A tryptophan, side by side with a phenylalanine at the end of a helix, is the most distinctive residue of this site. The target is a PadR family transcriptional regulator from an Acidobacteriota bacterium, and the binder is a nanobody. All structures and outcomes here come from prediction, with nothing measured at the bench.

Target: MGIRIRLSHPTLAILDALLAHPAQWHHGYAISLQTSIPSGTLYPILMRLDKRGWLETRWENSVPQGRPRRHLYRLTGAGREWAREELRAAQQREFWKPAASQA

Starting nanobody: QVQLVESGGGSVQAGGSLRLSCAASGNTLSSYNLGWFRQAPGKEREGVAALFPKLGSTYYADSVKGRFTVSLDNAKNTVYLQMNSLKPEDTALYYCAAKKPINWNLRSLTVTEHYWGQGTQVTVSA

Computed backbone of the complex, before any changes:
């Protein structure tokens, strides 16, 4: 058992994007575009999720000549269940936050 | 925009039951996270029960678990709080709330939609 760490908003956005199409393989660029998270923030998050076993990665099979192969990303089965729970917890925390006074 | 109107409050003896209703106009409640809060005199407002329709889950404060039940009637666009086995410490002004789920898309200018009713008084005498 480790210390449970609250996920950052960018991490939650990435998880939500991947869960929208959990069986698909996603380019990092596509995730960046969908979440509006720049590459400098995105790829460290993807690397951490992969290290913890929540993502799986692979190389593209075929690419146009002159373009480098890129990694594709997808949640593992365990990652999908974990991500759903983290997103659920985040929605509950936001719901309980005090609302600004309504005039 | 959404307007919420609570009803069903009143006075009851300890051990009794009440059902609070929160009727909405303006938009469909199932697109919001829904809940009941309460505030006793001199105390801060506290969360009582919540319903998360998209997630299909509910939440209850420890002090009300097993006694209170939250539910949503989509046809009437009304959320309910069934309160059983009421105790004097449940005495409070009860508020219905509807809050838009978090938009995880960082590009959207998230306008937080929080709607509250006027409150309905529940008084439980010993």
């Amino acid at each position: 058992m480790g210390i449970r760490i609250r996920l950052s908003h960018p991490t939650l956005a990435i998880l939500d994007a991947l869960l929208a199409h959990p069986a698909q393989w996603h380019h990092g660029y596509a995730i960046s575009l969908q979440t509006s998270i720049p590459s400098g923030t995105l790829y460290p998050i993807l690397m951490r999720l992969d290290k913890r076993g929540w993502l799986e990665t692979r190389w593209e099979n075929s690419v146009p000549q002159g373009r480098p192969r890129r990694h594709l990303y997808r949640l593992t089965g365990a990652g999908r269940e974990w991500a759903r729970e983290e997103l659920r917890a985040a929605q509950q925390r936001e719901f309980w936050k005090p609302a600004a006074s309504q005039a | 925009q959404v307007q919420l109107v609570e009803s069903g409050g009143g006075s009851v003896q300890a051990g009794g039951s009440l059902r609070l209703s929160c009727a909405a106009s303006g938009n469909t409640l199932s697109s919001y996270n829904l809940g009941w809060f309460r505030q006793a005199p001199g105390k801060e407002r506290e969360g009582v029960a919540a319903l998360f329709p998209k997630l299909g889950s509910t939440y209850y404060a420890d002090s009300v678990k097993g006694r209170f039940t939250v539910s949503l009637d989509n046809a009437k666009n009304t959320v309910y709080l069934q309160m059983n086995s009421l105790k004097p410490e449940d005495t409070a002004l009860y508020y219905c709330a509807a809050k838009k789920p978090i938009n995880w898309n960082l590009r959207s200018l998230t306008v937080t939609e929080h709607y509250w009713g006027q409150g309905t008084q529940v008084t439980v005498s010993a």

Numbering is sequential along each chain and follows no antibody scheme. Swapped residues always belong to the binder, and the residues they touch belong to the target. Each trial is compared with the parent, the best design so far. At the start, binder Asn33 in CDR1, Phe37 in the framework, and Ala50 and Tyr59 in CDR2 gather around the target's aromatic pair, Phe95 and Trp96, while CDR3 reaches across to the helix bearing target His9 and Asp16.

Trial 1 is Phe52→Asn + Leu55→Val + Ile102→Thr. In CDR2, Phe52 rests on Gln92 and Phe95, and Leu55 on Arg88 and Gln91. In CDR3, Ile102 lies against Glu94 and makes a backbone hydrogen bond to Gln91. The combination is predicted to impair binding. No reliable pose emerges, perhaps because all three swaps remove nonpolar surface.

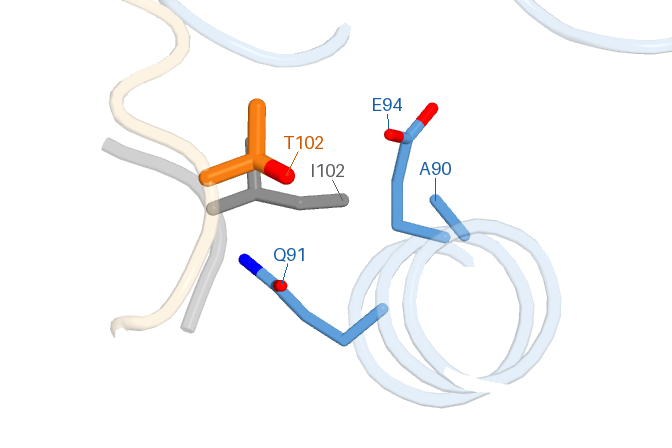
Ile102→Thr near target Ala90, Gln91 and Glu94, with the old side chain in gray, the new one in orange and the target's residues in blue. In every panel, a dashed line is a polar contact in that particular model; only those that persist from model to model count as bonds in the text.

Trial 2, Arg107→Thr, replaces a CDR3 residue that leans on Ser36 in a target loop. The modelled interaction stays about the same, so the parent is kept. Threonine only grazes His9, which suggests that the arginine's contact contributes little.

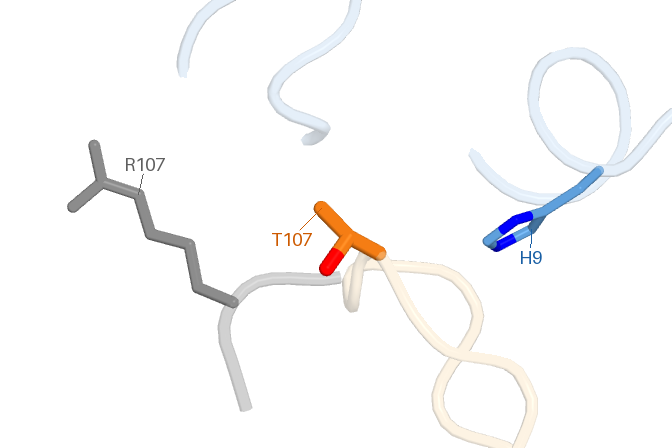
Arg107→Thr beside target His9, with the old binder laid onto the new pose.

Trial 3 makes Ile102→Val + Trp104→Tyr + Asn105→Leu in CDR3. Ile102 holds Gln91 and Glu94, Trp104 sits among His9, Leu12, Ala13, Asp16, Leu87 and Ala90, and Asn105 brushes Gln34 and Thr35. Predicted binding is essentially unchanged, and the parent stays. Valine keeps isoleucine's contacts, tyrosine gives up Ala90 but adds a backbone hydrogen bond with Asp16, and leucine meets Ala13, Asp16, Ala17 and Thr35. Gains and losses may cancel.

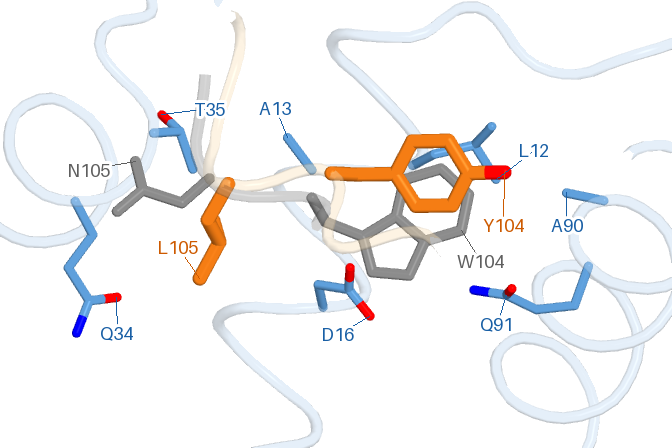
Trp104→Tyr and Asn105→Leu among target Leu12, Ala13, Asp16, Gln34, Thr35 and Ala90.

Trial 4 is Pro101→Leu + Ile102→Arg + Trp104→Met. Pro101, also in CDR3, skims Gln91, Ile102 lies on Glu94, and Trp104 fills the pocket between Leu12 and Leu87. The modelled interaction gets weaker. The variant has no dependable pose. Losing both a loop-stiffening proline and a broad ring could explain this, though no single swap can be blamed.

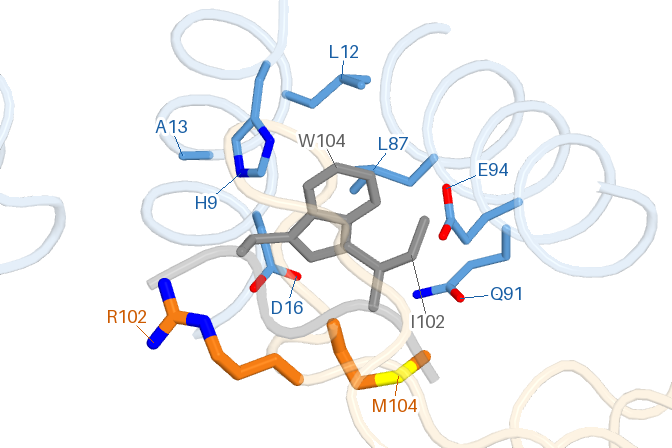
Trp104→Met and Ile102→Arg, laid onto the parent's pose, near target Leu12, Asp16, Leu87 and Glu94.

In trial 5, Lys99→Tyr changes a CDR3 residue that lies along Phe95 and hydrogen bonds to the backbone of Phe95 and Lys97. This one swap is predicted to impair binding, and it leaves the pose uncertain. Backbone carbonyls at the end of a helix suit a flexible, positively charged donor, a role that a rigid, neutral ring probably cannot fill.

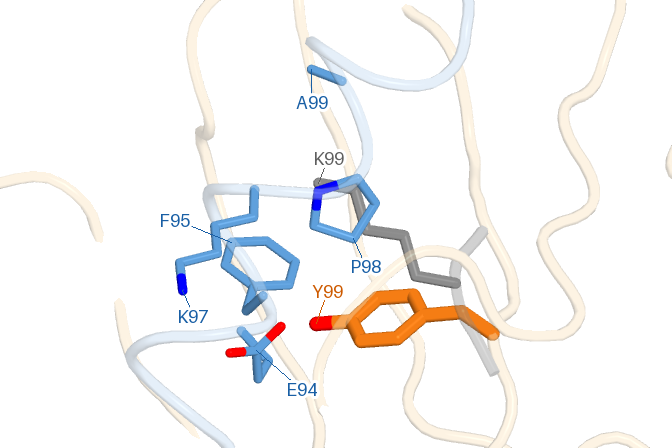
Lys99→Tyr beside target Glu94, Phe95 and Lys97.

Trial 6 combines Pro101→Tyr + Leu106→Phe + Arg107→Ser. The old CDR3 residues lightly touch Gln91, lightly touch His9 and rest on Ser36, respectively. The result is a weaker modelled interaction, without a trustworthy pose. Since Arg107 was dispensable in trial 2, the added rings or the missing proline are the likelier cause.

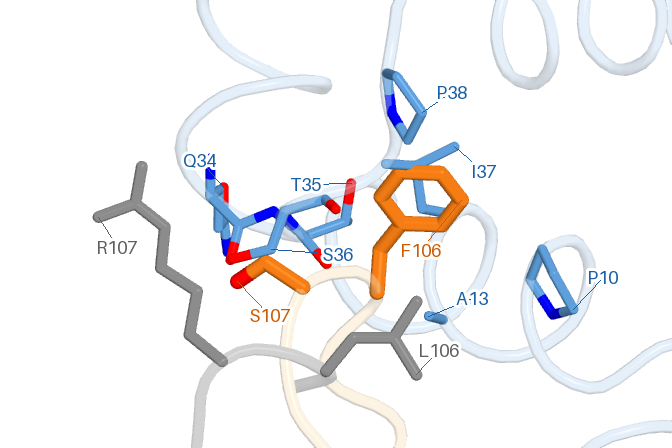
Leu106→Phe and Arg107→Ser, laid onto the parent's pose, near target Gln34, Thr35, Ser36 and Ile37.

Trial 7 is Asn105→Ala, at the CDR3 position that just reaches Gln34 and Thr35. The swap is predicted to improve binding, and this design becomes the parent. Alanine settles against Asp16 and Ala17, and binder Trp104 gains a backbone hydrogen bond with Asp16. Binder Phe52 and Tyr59 also pick up Gln91 and Gln92, respectively. A small side chain may let the loop sit closer to the helix. Leucine reached the same surface in trial 3 with no net gain, although it came with other swaps.

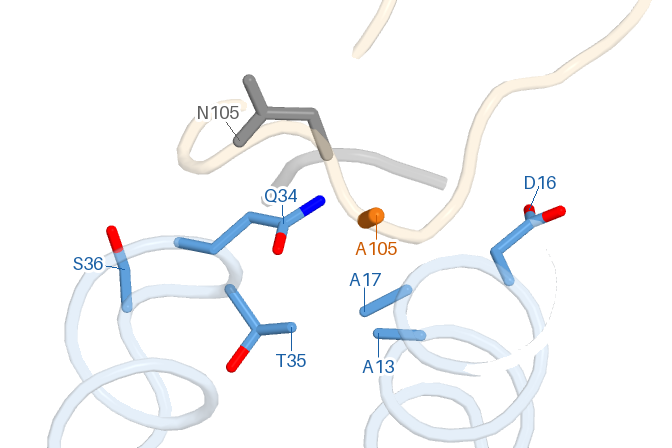
Asn105→Ala near target Asp16, Ala17, Gln34 and Thr35.

Trial 8 tries Asn33→Val + Leu55→Phe + Asn103→Tyr. In this parent, Asn33 hydrogen bonds to Gln91 and touches Phe95, Leu55 lies on Arg88, and Asn103 in CDR3 grazes Asp16. The modelled interaction gets much weaker. No convincing pose is found. Valine cannot supply the side-chain hydrogen bond, and the new rings may crowd the interface.

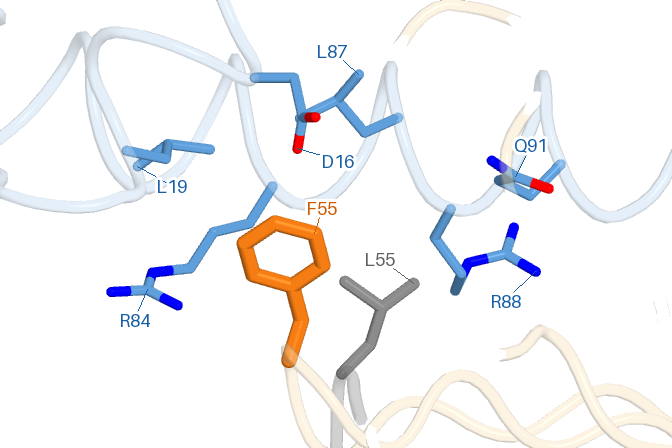
Leu55→Phe near target Arg84, Leu87, Arg88 and Gln91.

Trial 9 makes Ile102→Val by itself, where isoleucine contacts Glu94 and bonds through its backbone to Gln91. Predicted binding holds level, and the swap is not kept. Valine preserves both contacts, so isoleucine's extra carbon seems to matter little.

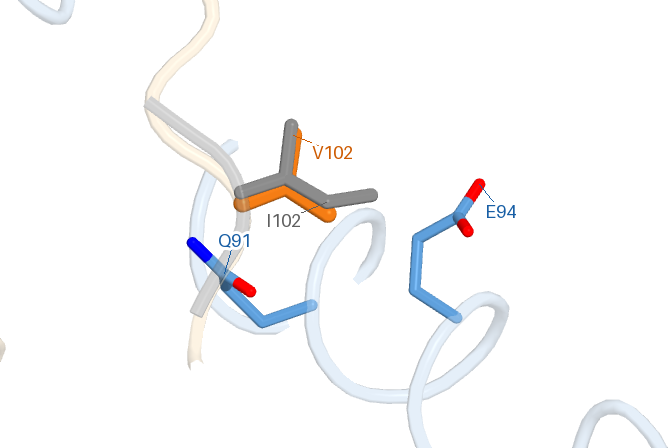
Ile102→Val beside target Gln91 and Glu94.

Trial 10 is Phe52→Leu + Ser57→Ala + Trp104→Tyr. Phe52 now lies on Gln91 and Gln92, Ser57 in CDR2 touches Arg88, and Trp104 occupies its pocket. The modelled interaction gets stronger, and all three swaps pass into the new parent. Leu52 and Ala57 both rest on Arg88, and binder Leu55 gains a backbone hydrogen bond with it, although binder Tyr59 loses Trp96. Tyr104 keeps most of the pocket contacts and the Asp16 bond. Compact nonpolar groups may fit the arginine's aliphatic stem well, but the credit cannot be divided among the swaps.

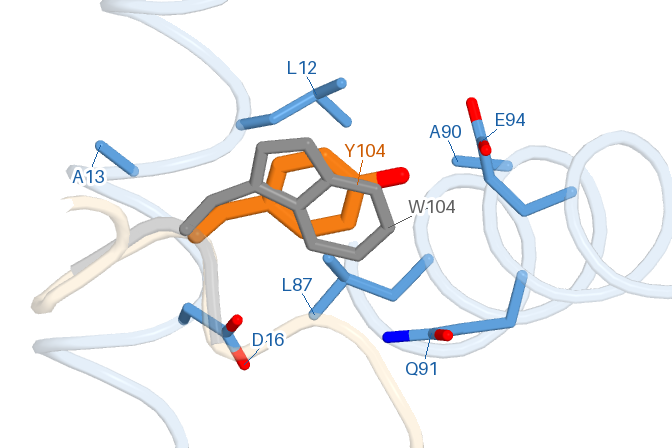
Trp104→Tyr among target Leu12, Ala13, Asp16, Leu87 and Ala90.

Trial 11 is Tyr104→Asn + Leu106→Phe + Arg107→Glu. Tyr104 fills the pocket, Leu106 skims Gln34, and Arg107 has no consistent partner in this parent. Together the swaps are predicted to impair binding severely, and the pose becomes unreliable. A short polar amide probably leaves the largely nonpolar pocket underfilled, though Phe106 also featured in the weaker design of trial 6.

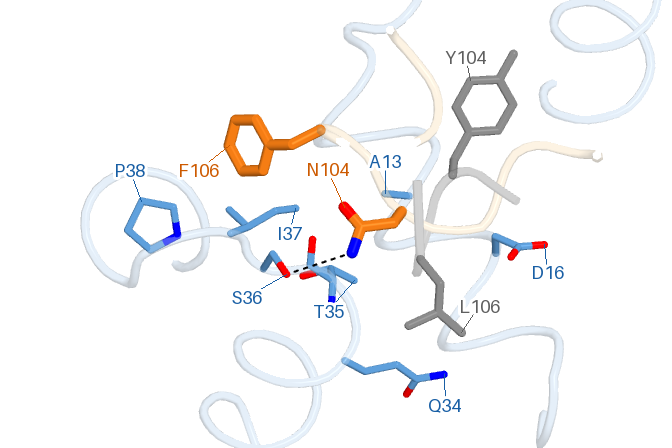
Tyr104→Asn and Leu106→Phe near target Ala13, Asp16, Gln34 and Ser36.

Trial 12, Gly56→Asp, alters a CDR2 residue in faint contact with Arg88. The modelled interaction is no stronger or weaker to speak of, and the parent stands. Aspartate brushes Arg84 and Arg88 without forming a salt bridge, which may be why the opposite charges bring no benefit. Elsewhere, binder His114 gains a hydrogen bond to the Phe95 backbone.

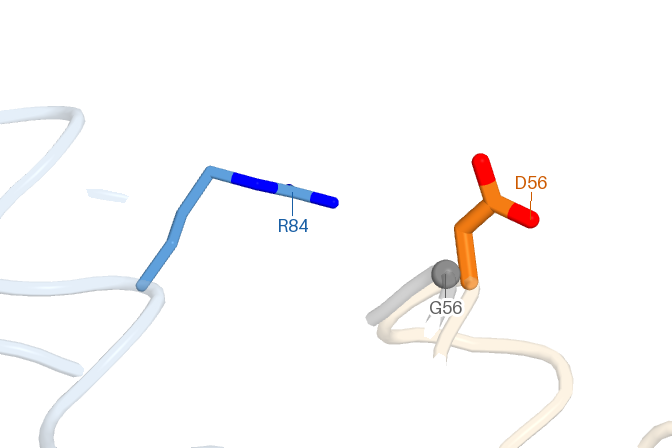
Gly56→Asp beside target Arg84.

Trial 13 brings Tyr59→Asn + Pro101→Trp + Tyr104→Phe. Tyr59 rests on Gln92, Pro101 grazes Gln91, and Tyr104 is in the pocket. The modelled interaction gets far weaker. Locally little looks amiss: Asn59 hydrogen bonds to Gln92 and reaches Trp96, Trp101 lies on Gln91, and Phe104 retains tyrosine's contacts. However, binder Leu52 and Leu55 lose their packing on Arg88 and Leu87, respectively, and Leu55 also loses its bond to Arg88. That loosening of CDR2 may be the cost.

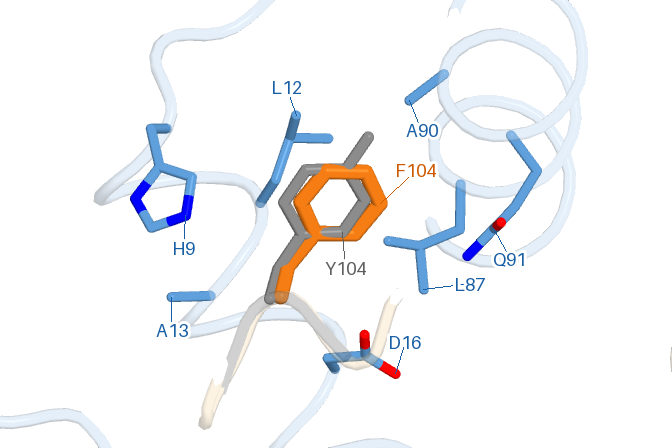
Tyr104→Phe among target His9, Leu12, Ala13, Asp16 and Leu87.

Trial 14 is Ala50→Leu + Gly56→Asp + Val111→Pro. Ala50 faces Phe95 and Trp96, Gly56 skims Arg88, and Val111 in CDR3 makes no lasting contact. The set is predicted to improve binding and becomes the parent. Leu50 keeps the aromatic pair and extends to Gln92, while binder His114 rests on Phe95 and bonds to its backbone. Asp56 alone made no difference in trial 12, so the gain plausibly involves leucine filling space beside the rings, or proline, still away from the target, stiffening the loop.

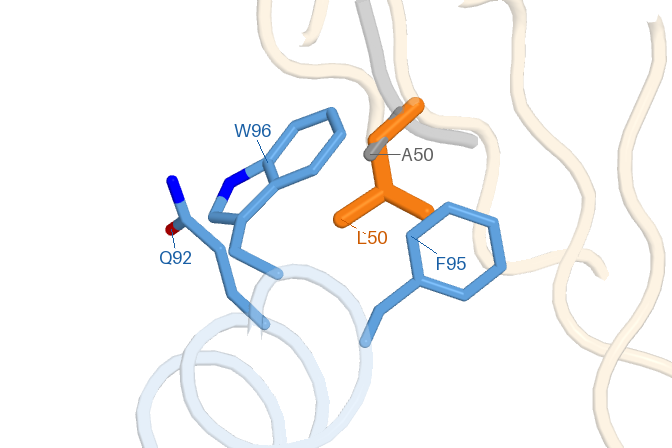
Ala50→Leu against target Gln92, Phe95 and Trp96.

Trial 15 makes Leu50→His + Tyr59→Trp + Lys99→Arg. Leu50 covers Gln92, Phe95 and Trp96, Tyr59 touches Gln92, and Lys99 lies on Phe95 and now bonds to the Glu94 backbone. A much weaker modelled interaction follows. Yet His50 keeps leucine's partners, Trp59 adds Arg88 and Trp96, and Arg99 bonds to the backbone of Glu94, Phe95 and Lys97. Binder Leu55 does lose its bond to Arg88, but the contacts hardly explain so large a drop. Burying a polar histidine against the rings may contribute.

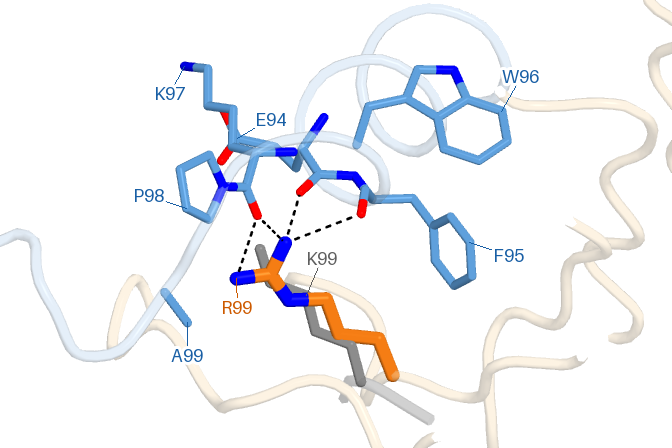
Lys99→Arg beside target Glu94, Phe95, Trp96 and Lys97.

Trial 16 is Leu55→Tyr + Tyr59→Asp + Ile102→Ser. Leu55 lies on Leu87 and Arg88, with backbone hydrogen bonds to Arg84 and Arg88. Tyr59 touches Gln92, and Ile102 holds Gln91 and Glu94. Predicted binding barely moves, so the parent remains. Tyr55 rests on both arginines without those bonds, whereas Asp59 hydrogen bonds to Gln92 and Trp96, and Ser102 bonds to Glu94 while keeping the backbone link to Gln91. The new polar contacts may offset the lost ones.

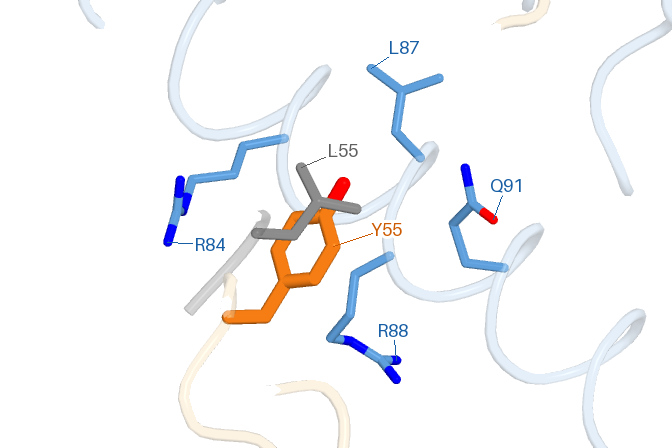
Leu55→Tyr near target Arg84, Leu87, Arg88 and Gln91.

Trial 17 combines Tyr59→Ser + Ile102→Tyr + Tyr104→Leu, replacing residues that sit on Gln92, on Gln91 and Glu94, and in the pocket. This is predicted to impair binding greatly. The pose shifts: Tyr102 moves to His9 and drops the Gln91 bond, Leu104 holds only Leu12 and Ala13, and binder Leu55 loses its bonds to the arginines. Ser59 bonds to Gln92 and binder Lys54 forms a salt bridge with Asp16, but these apparently cannot make up for a displaced CDR3.

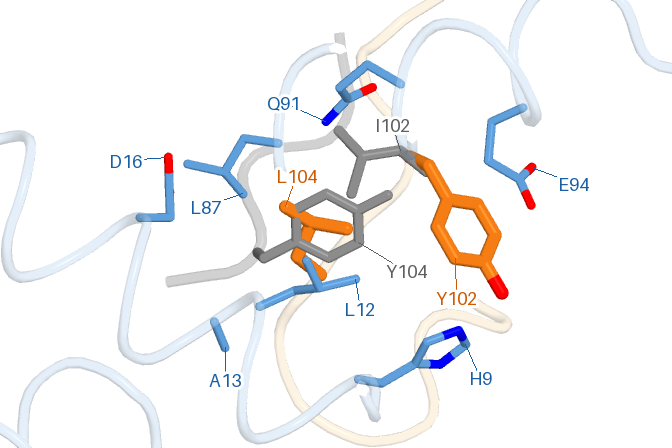
Tyr104→Leu and Ile102→Tyr near target His9, Leu12, Ala13, Gln91 and Glu94.

Trial 18 is Asn33→Met + Asp56→Trp + Tyr104→Asn. Asn33 bonds to Gln91 and touches Phe95, Asp56 grazes Arg84 and Arg88, and Tyr104 fills the pocket. The modelled interaction weakens sharply, with no credible pose. The swaps repeat the loss of Asn33 from trial 8 and of the pocket ring from trial 11, and either could be responsible, as could the bulky Trp56.

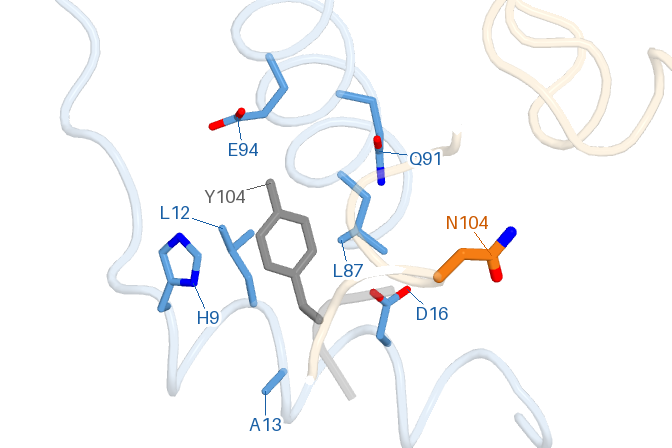
Tyr104→Asn, laid onto the parent's pose, among target His9, Leu12, Ala13, Asp16 and Leu87.

The best design overall comes from trial 14 and carries Ala50→Leu + Phe52→Leu + Gly56→Asp + Ser57→Ala + Trp104→Tyr + Asn105→Ala + Val111→Pro. It is predicted to bind far better than the starting nanobody, though confidence in its modelled interface is only moderate.

Final nanobody: QVQLVESGGGSVQAGGSLRLSCAASGNTLSSYNLGWFRQAPGKEREGVALLLPKLDATYYADSVKGRFTVSLDNAKNTVYLQMNSLKPEDTALYYCAAKKPINYALRSLTPTEHYWGQGTQVTVSA

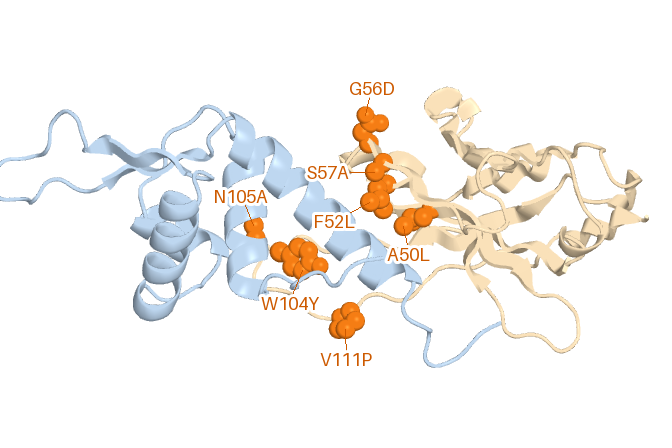
The whole final complex, with the target in pale blue, the binder in pale orange and the side chains that differ from the start as orange spheres.

The predictions favor a binder that covers three patches of this target. The pocket around target Leu12, Ala13, Asp16 and Leu87 takes an aromatic ring at binder position 104, tyrosine or tryptophan, with a small alanine next to it at 105. Target Phe95 and Trp96 suit nonpolar cover from binder Phe37 and Leu50, with binder Lys99 bonding to the backbone at the helix end. The helix face from target Arg84 to Gln92 suits compact nonpolar side chains at binder positions 52, 55 and 57, along with hydrogen bonds from binder Asn33 and the backbone at 55 and 102. Binder positions 56, 59, 102 and 107 each tolerate some variation.

The clearest swap to avoid is Lys99→Tyr, which weakens predicted binding on its own. The predictions also disfavor designs that put a nonaromatic residue at binder position 104, replace Asn33 or Pro101, or add a ring at 106, though those swaps appear only in combinations. Extra contacts alone do not assure a stronger modelled interaction, particularly when CDR2 loses its hold on target Arg88.